# Editing an antibody Fv against a Vibrio ribosomal subunit interface protein

Target, ribosomal subunit interface protein from an unclassified Vibrio: MKITSKNIEITPSMVELIEEKVAHINHYFPYVESSTCHIVYHASYGEFDVDLNVHVEQQSFFVKHSSISFHSAVIESFHALEHKLEKNKTKHSIKHQNHHVHTDTDTDTDTDTDTDTDTDTE

Starting Fv, with each chain numbered sequentially: VH: QVHLEESGGGLVKPGGSLRLSCVASGFIILDQGMSWIRQAPGKGLEWLSYIQFGVKEPSNADSMKGRFTISRDNARSSLYLQVHSLRVEDTAVYYCARDKDPFSPDVGVLAHWGQGTLVTVSS VL: QSALTQPPSASGTPGQRVTISCSGSSSNIGKRGAHWYQQLPGTAPKLLIYSDNKRPSGVPDRFSGSRSGTSASLAISGLRSEDEADYYCAAFGSGDTPYVFGTGTKVTVL

Co-folded model of the target and the binder:
């Protein structure tokens, strides 16, 4: 994962936390092709923005979360990313079953406290 | 073992300037949130300034907020407080402190404190 | 309000329970909780309780904390003479002054 920042230097401890979460994503979503993380520190109000952008085949997934806790901003962004990737994994599985009779429909009833809203899959 | 030692206090005339230092050991100072707190004789604690992990110096716009400028030098394992235009009411013990863990959800927790350095502002 | 409000003093005899209140707002204690520091005479402050009710290693379990809405409370059970100190609550807030201390409470052991 490419990590960039504004108004804050990227420290080894920041990289370690982010790489731990990237390792989790790569384990459960091995078809992720590329990923970027952009961190902005806003000194005037003491918050971190953590922006994640992930490419899967011909699709891009973007999430952004803000918090006064760097840990919370990272965790919430990766949680939101994982949620989006899980919905795509379900669509990917359904797409590859095109030669079988299958009547299941995916229902999403979950919402998270992120700053970015995205499409529901039905 | 985390250790913080403040220095640079002493007697200063009103209108002067002073640079306080805090030498850190047992951790990488750039990796932690750090604070300066003061306590006037017989008075309570007053938070003065905070520097976020991964920040060496605030921007010029941020550093112009009041008479106190916080910075650090990772190579010297040191946190600094520059105090400008000193007044008699700035007489206090000045403490440096480190956050408990910048990578936990618990924020604003000053887990490690130095023993303080006394600044006396008098004619 | 830039400072959290605490009673200026509290007292008790050895073995009693003493409580200290701390009043804040929805933007500080209500949002992020409260922390407590002990300052023994002539010493630096020491973290006593964090995030409402968590004790760091080495703090006896006779010290406990709680929060209700925008107010926090520190309790000292089994009061001892070595507990005679100043106690400060603190909170991480928002805006230009993100960190605030309480006004302080002197605990006297009678």
């Amino acid at each position: 994962m490419k990590i960039t920042s504004k108004n804050i230097e990227i420290t080894p401890s920041m990289v370690e936390l982010i790489e731990e979460k990237v390792a989790h994503i790569n384990h459960y979503f091995p078809y992720v092709e590329s990923s970027t993380c952009h961190i902005v520190y806003h000194a005037s109000y003491g918050e971190f923005d953590v922006d994640l952008n992930v490419h899967v085949e011909q699709q891009s997934f973007f999430v952004k979360h803000s918090s006064i806790s760097f840990h919370s901003a990272v965790i919430e962004s990766f949680h939101a990313l994982e949620h989006k990737l899980e919905k795509n994994k379900t669509k990917h599985s359904i797409k590859h079953q095109n030669h079988h009779v299958h009547t299941d429909t995916d229902t999403d009833t979950d919402t998270d406290t992120d700053t970015d809203t995205d499409t529901d899959t039905e | 073992q985390v250790h913080l030692e403040e220095s640079g206090g002493g007697l200063v005339k009103p209108g002067g300037s002073l640079r306080l230092s805090c030498v850190a050991s047992g951790f990488i100072i750039l990796d932690q949130g750090m604070s300066w707190i003061r306590q006037a004789p017989g008075k309570g604690l007053e938070w003065l300034s905070y520097i976020q992990f991964g920040v060496k110096e605030p921007s010029n716009a941020d550093s112009m907020k009041g008479r106190f400028t916080i910075s650090r030098d990772n190579a010297r394992s040191s946190l600094y407080l520059q105090v400008h235009s000193l007044r008699v009411e700035d007489t206090a013990v000045y403490y440096c402190a480190r956050d408990k863990d910048p990578f936990s959800p618990d924020v604003g927790v000053l887990a490690h404190w130095g023993q303080g350095t006394l600044v006396t502002v008098s004619s | 309000q830039s400072a959290l409000t605490q009673p200026p003093s509290a007292s008790g005899t050895p073995g009693q329970r003493v409580t200290i209140s701390c009043s804040g707002s929805s933007s500080n204690i209500g949002k992020r909780g409260a922390h407590w520091y002990q300052q023994l005479p002539g010493t630096a402050p020491k973290l006593l309780i964090y995030s409402d009710n968590k004790r760091p290693s080495g703090v006896p379990d006779r010290f406990s904390g709680s929060r209700s809405g925008t107010s926090a409370s520190l309790a000292i059970s089994g009061l001892r003479s070595e507990d005679e100190a100043d106690y400060y609550c603190a909170a991480f807030g928002s805006g230009d002054t993100p960190y605030v201390f309480g006004t302080g409470t002197k605990v006297t052991v009678l």

Every structure and binding outcome here comes from computation, not measurement.

## 1. Heavy F103G

Heavy F103G is predicted to weaken binding relative to the starting design. In CDR-H3, the phenylalanine lies against target helix residues S13, M14 and F70. Glycine leaves no side chain to cover them, which may explain why the variant cannot be placed reliably. F103 stays.

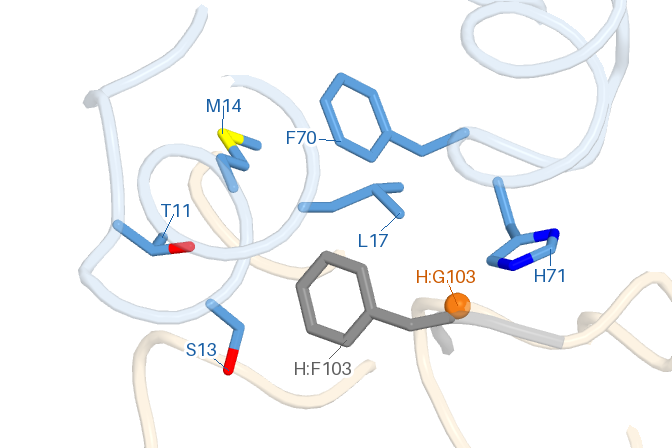
Heavy F103G near target S13, M14 and F70, with the old side chain gray, the new one orange and target residues blue. Each close-up shows one of several predicted models, with close polar atoms joined by dashes; the text counts only contacts that most of the models share.

## 2. Heavy S104T

The predicted outcome for heavy S104T is a gain. This CDR-H3 position makes the same backbone hydrogen bond to target S69 before and after, so the contacts do not explain it. Threonine's branched side chain may steady the loop. T104 joins the best design so far.

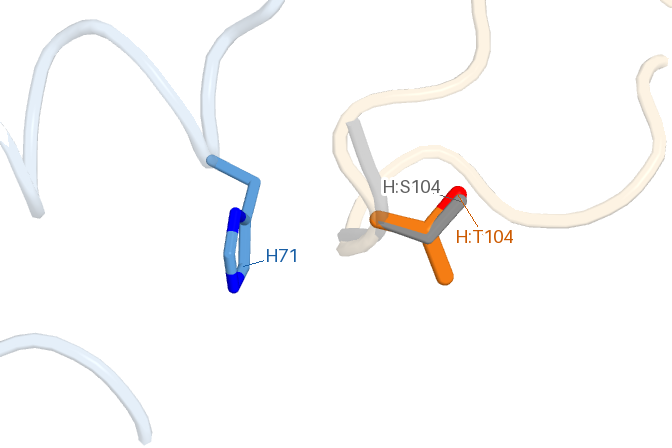
Heavy S104T beside target H71.

## 3. Heavy F103L

With heavy F103L, predicted binding is about the same. Leucine keeps target S13, exchanges M14 and F70 for L17, and adds a backbone hydrogen bond to H71, while heavy T104 loses its bond to target S69. These changes seem to cancel, suggesting that the site needs no aromatic ring. The edit is not adopted.

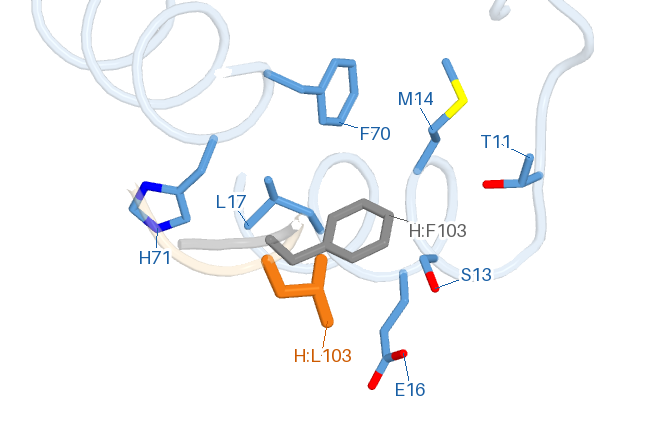
Heavy F103L among target S13, M14, L17, F70 and H71.

## 4. Heavy Y50R

The modelled grip of the heavy Y50R variant loosens. The CDR-H2 tyrosine only grazes target Y41, and arginine finds no lasting partner. Despite new contacts from heavy V55 and S59, heavy F53 leaves target I8 and heavy K56 loses its salt bridge to target E9. The long, charged side chain probably unsettles its neighbours. Y50 stays.

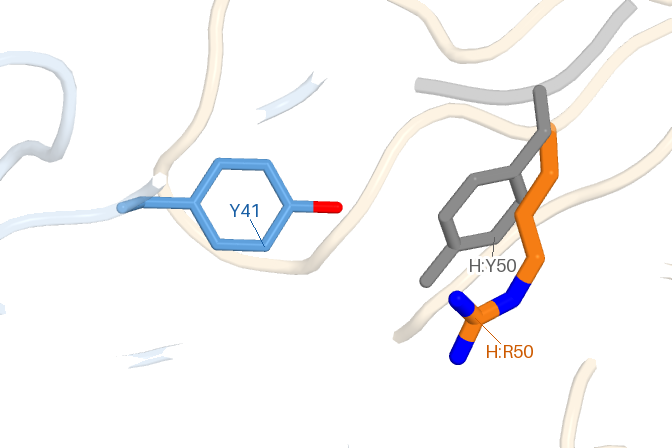
Heavy Y50R beside target Y41.

## 5. Heavy F53L + heavy F103L + heavy V107I + light S94D

Together, these edits are predicted to make the Fv bind better. In CDR-H2, L53 gives up target I8 but keeps the hydrophobic group M14, F48 and F70. Heavy L103 touches target S13 and F70, heavy I107 retains target I68 and S69, and light 94 remains off the interface.

In CDR-H1, heavy L30 now meets target E9, and heavy D31 hydrogen-bonds to target T11 and the S13 backbone. The smaller leucines may let that loop settle closer, though this step cannot credit any single edit. All four carry forward.

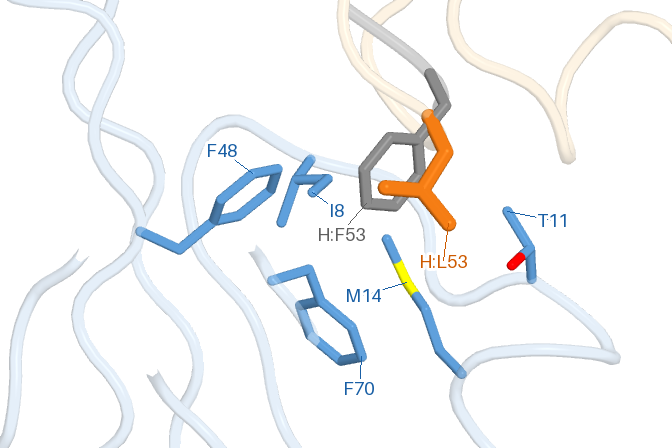
Heavy F53L among target I8, M14, F48 and F70.

## 6. Heavy L103G

In predicted binding, heavy L103G is a large step backward. Leucine rests on target S13 and F70, whereas glycine merely brushes H71. Contacts made by heavy D31, Q52 and K56 also disappear. As in step 1, removing this side chain seems to undermine the wider interface. L103 stays.

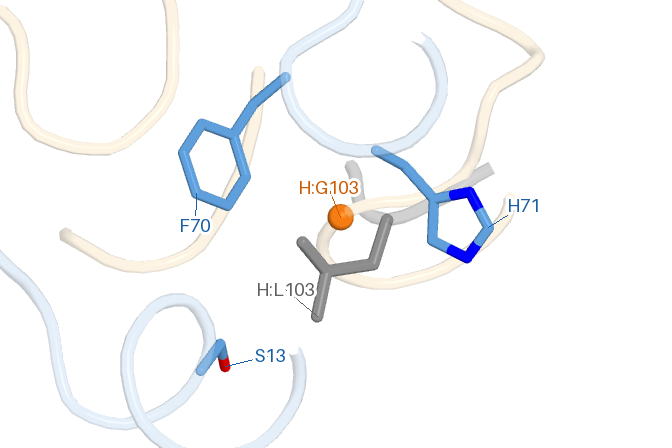
Heavy L103G near target S13, F70 and H71.

## 7. Heavy Q32F + heavy I107V + light T97N

This combination improves predicted binding over the best design so far. Neither heavy 32 in CDR-H1 nor light 97 in CDR-L3 holds a lasting target contact, before or after. The restored heavy V107 covers target I68 and S69 just as isoleucine does. The contacts leave the gain unexplained, and all three edits are kept.

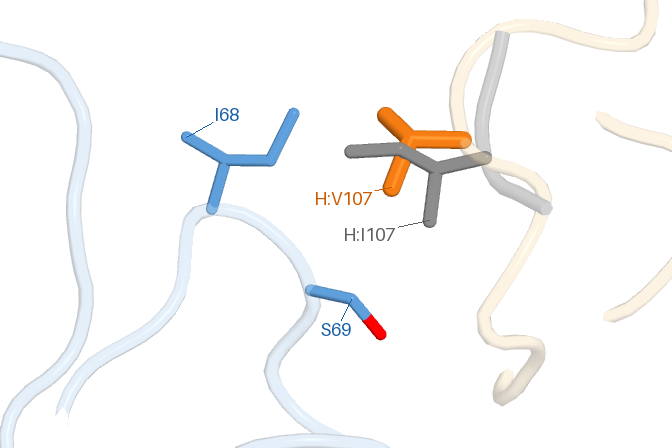
Heavy I107V beside target I68 and S69.

## 8. Heavy G54T + heavy V55P + light R32F

The computed outcome for these edits is a large loss. Beforehand, heavy G54 bonds backbone to backbone with target E9, heavy V55 leans on target Y41, and light R32 lies against target I68. Afterwards, no dependable binding arrangement emerges. Threonine and proline could distort CDR-H2 by restricting its backbone, but the light edit may also contribute. None is kept.

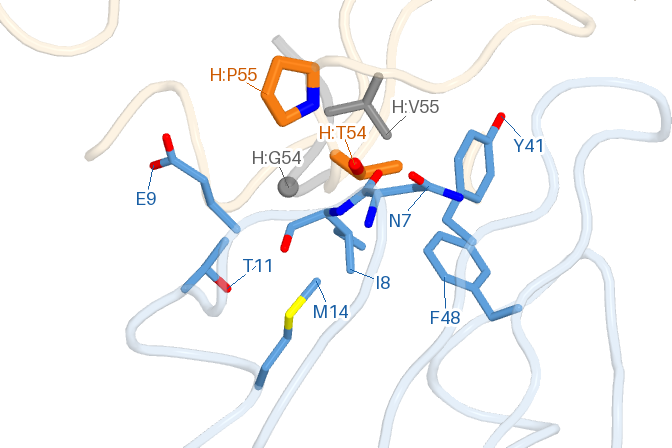
Heavy G54T + V55P near target I8, E9 and Y41, with the variant laid onto the earlier design's pose.

## 9. Light D52N

With light D52N, predicted binding is essentially unaffected. Neither residue at this CDR-L2 position engages the target consistently, so the charge probably matters little. D52 stays.

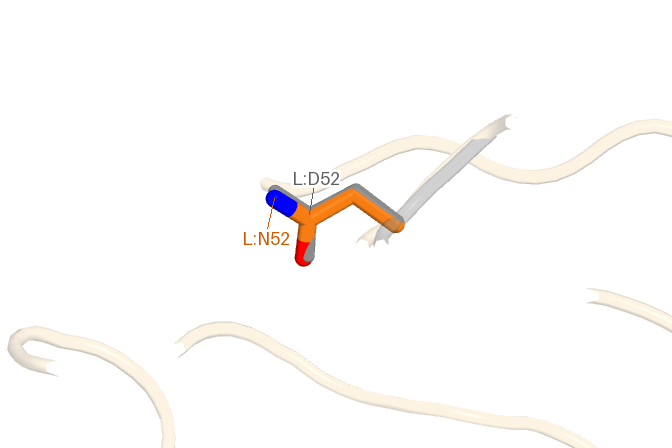
Light D52N, with the old binder laid onto the new pose and no target residue close enough to draw.

## 10. Heavy P102H + heavy L103T + heavy P105S + heavy V107N

This variant's modelled grip loosens sharply. The original CDR-H3 side chains cover target S13, L17 and the stretch from I68 to H71. Heavy H102 and T103 only skim the surface, S105 loses target H71, and N107 trades packing for a hydrogen bond to the target I68 backbone. The heavy K56 salt bridge also breaks. Polar replacements appear ill suited to this largely nonpolar patch, and losing the prolines may slacken the loop. All are discarded.

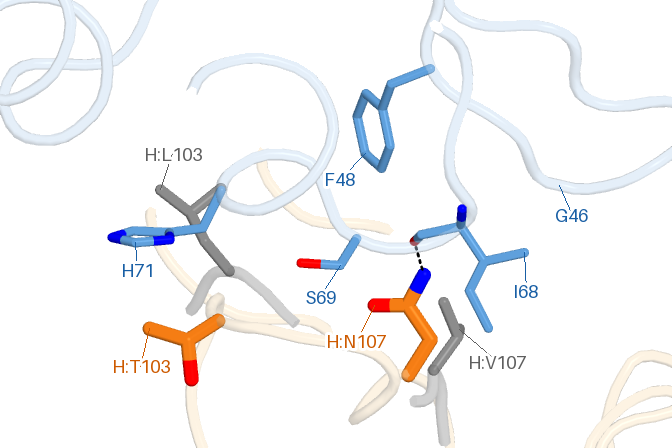
Heavy L103T + V107N near target I68, S69 and H71, with the old binder laid onto the new pose.

## 11. Heavy L53I + heavy G54K + heavy L103N + heavy T104E

These edits are predicted to make the Fv bind far worse. They replace both leucines on the hydrophobic surface, along with the residues whose backbones bond to target E9 and S69. The model finds no convincing complex. Added charge and polarity near nonpolar target residues is a plausible cause, but the effects cannot be separated. None carries forward.

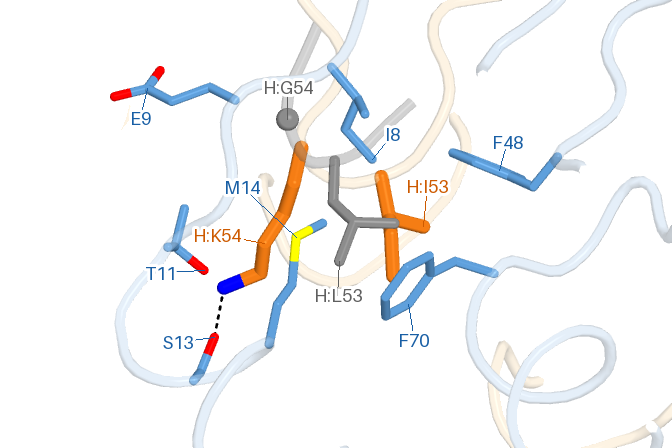
Heavy G54K + L53I near target E9, M14, F48 and F70.

## 12. Heavy K56H

In predicted binding, heavy K56H is neither a gain nor a loss. Histidine still lies against target E9 and replaces the salt bridge with a hydrogen bond. A polar partner apparently serves this glutamate about as well as a charged one. K56 stays.

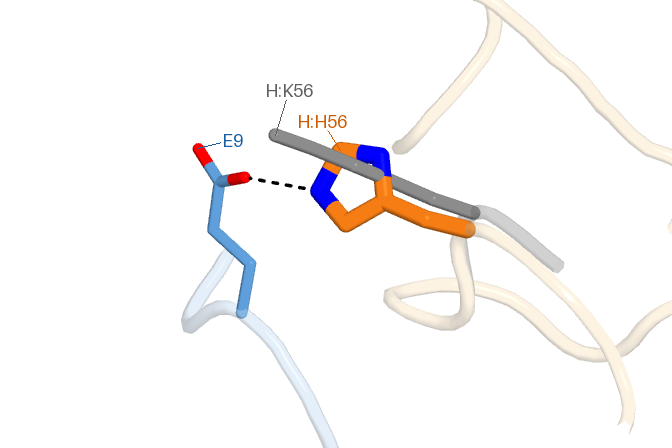
Heavy K56H beside target E9.

## 13. Heavy D31R + heavy L53K + light F92Y

Predicted binding weakens greatly with this set, and the Fv's placement becomes uncertain. Heavy D31 bonds to target T11 and S13 at the start of a helix, where a negative charge is generally welcome and arginine is less so. Heavy L53K brings a charge to the position facing target M14 and F48, while light F92Y adds a hydroxyl to the ring touching target I68. Any could contribute, and none is kept.

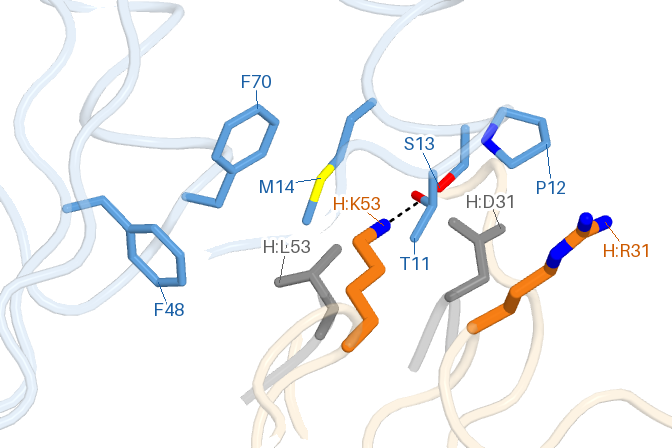
Heavy L53K + D31R near target T11, S13, M14 and F48.

## 14. Heavy L53F

The predicted outcome for heavy L53F is a large loss. Phenylalanine keeps target M14 and F48 and even adds F70. However, heavy L30 leaves target E9, and heavy D31 and Q52 lose their bonds to the backbones of target S13 and I68. The bulkier ring may prop neighbouring residues away from the target. This isolated reversal supports a role for leucine in step 5, and L53 stays.

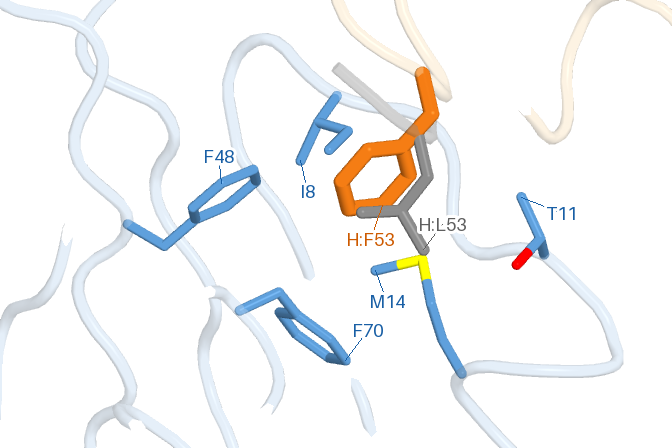
Heavy L53F among target M14, F48 and F70.

## 15. Heavy L30F + heavy G54Y + heavy K56E + heavy L103F

With these edits, predicted binding suffers badly. Heavy F30 retains target E9 and T11, and heavy Y54 keeps its backbone bond while reaching target I8, T11, M14 and F70. Yet the Fv shifts, heavy F103 misses target F70, and heavy D31 loses hydrogen bonds. Heavy E56 disengages from the like-charged target E9. Crowding and repulsion may outweigh the new packing. The set is dropped.

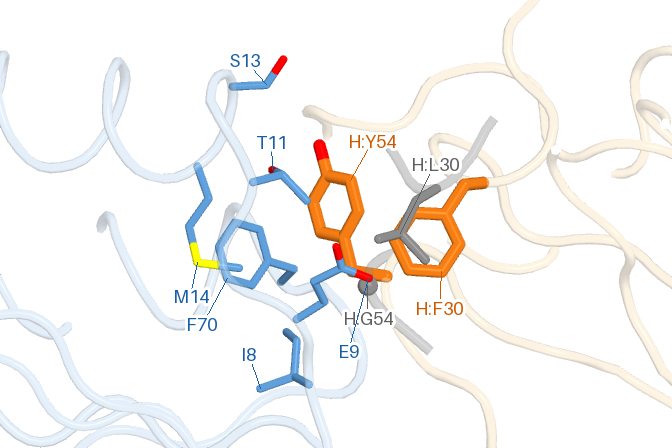
Heavy G54Y + L30F near target I8, E9, T11, M14 and F70.

## 16. Heavy L30N + heavy D31G + heavy P102Y

The modelled grip of this variant loosens considerably. Heavy N30 swaps packing for a hydrogen bond to target E9, and heavy Y102 adds one to target E16, but heavy G31 forfeits the bonds to target T11 and S13. The Fv moves, and the heavy K56 salt bridge is lost. The new bonds, including some from the CDR-H3 backbone, apparently cannot compensate. None is adopted.

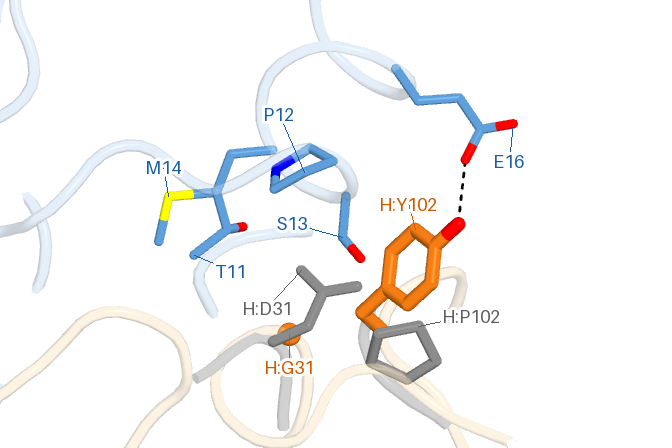
Heavy D31G + P102Y near target T11, S13 and E16.

## What the predictions favor

The best design overall comes from step 7 and carries heavy Q32F + F53L + F103L + S104T and light S94D + T97N. It has a confidently modelled interface and is predicted to bind far better than the start.

Final Fv: VH: QVHLEESGGGLVKPGGSLRLSCVASGFIILDFGMSWIRQAPGKGLEWLSYIQLGVKEPSNADSMKGRFTISRDNARSSLYLQVHSLRVEDTAVYYCARDKDPLTPDVGVLAHWGQGTLVTVSS VL: QSALTQPPSASGTPGQRVTISCSGSSSNIGKRGAHWYQQLPGTAPKLLIYSDNKRPSGVPDRFSGSRSGTSASLAISGLRSEDEADYYCAAFGDGDNPYVFGTGTKVTVL

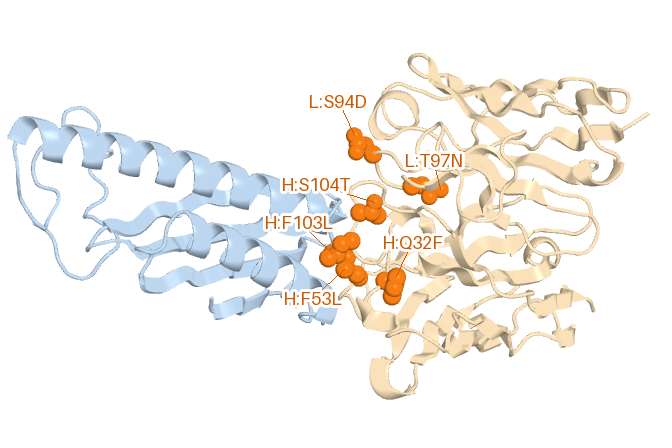
The whole final complex, with the target pale blue, the binder pale orange and side chains that differ from the start as orange spheres.

The predictions favor hydrophobic side chains of moderate size at the centre. Heavy 53 prefers leucine to phenylalanine against target M14 and F48. Heavy 103 needs nonpolar bulk, leucine or phenylalanine, against the target helices. Heavy P102, P105 and V107, with light R32 and F92, extend the cover to target S13, H71, S69 and I68, while heavy Q52 and V55 meet target Y41.

Around that centre, the favored design pairs heavy D31 with target T11 and S13, and surrounds target E9 with heavy L30, the G54 backbone, and lysine or histidine at heavy 56. Threonine is preferred to serine at heavy 104, whose backbone bonds to target S69.

The clearest edits to avoid are glycine at heavy 103, phenylalanine at heavy 53 and arginine at heavy 50. Combined edits also caution, less directly, against polar residues on the hydrophobic patch, bulk at heavy 54, an acid facing target E9 and removal of heavy D31.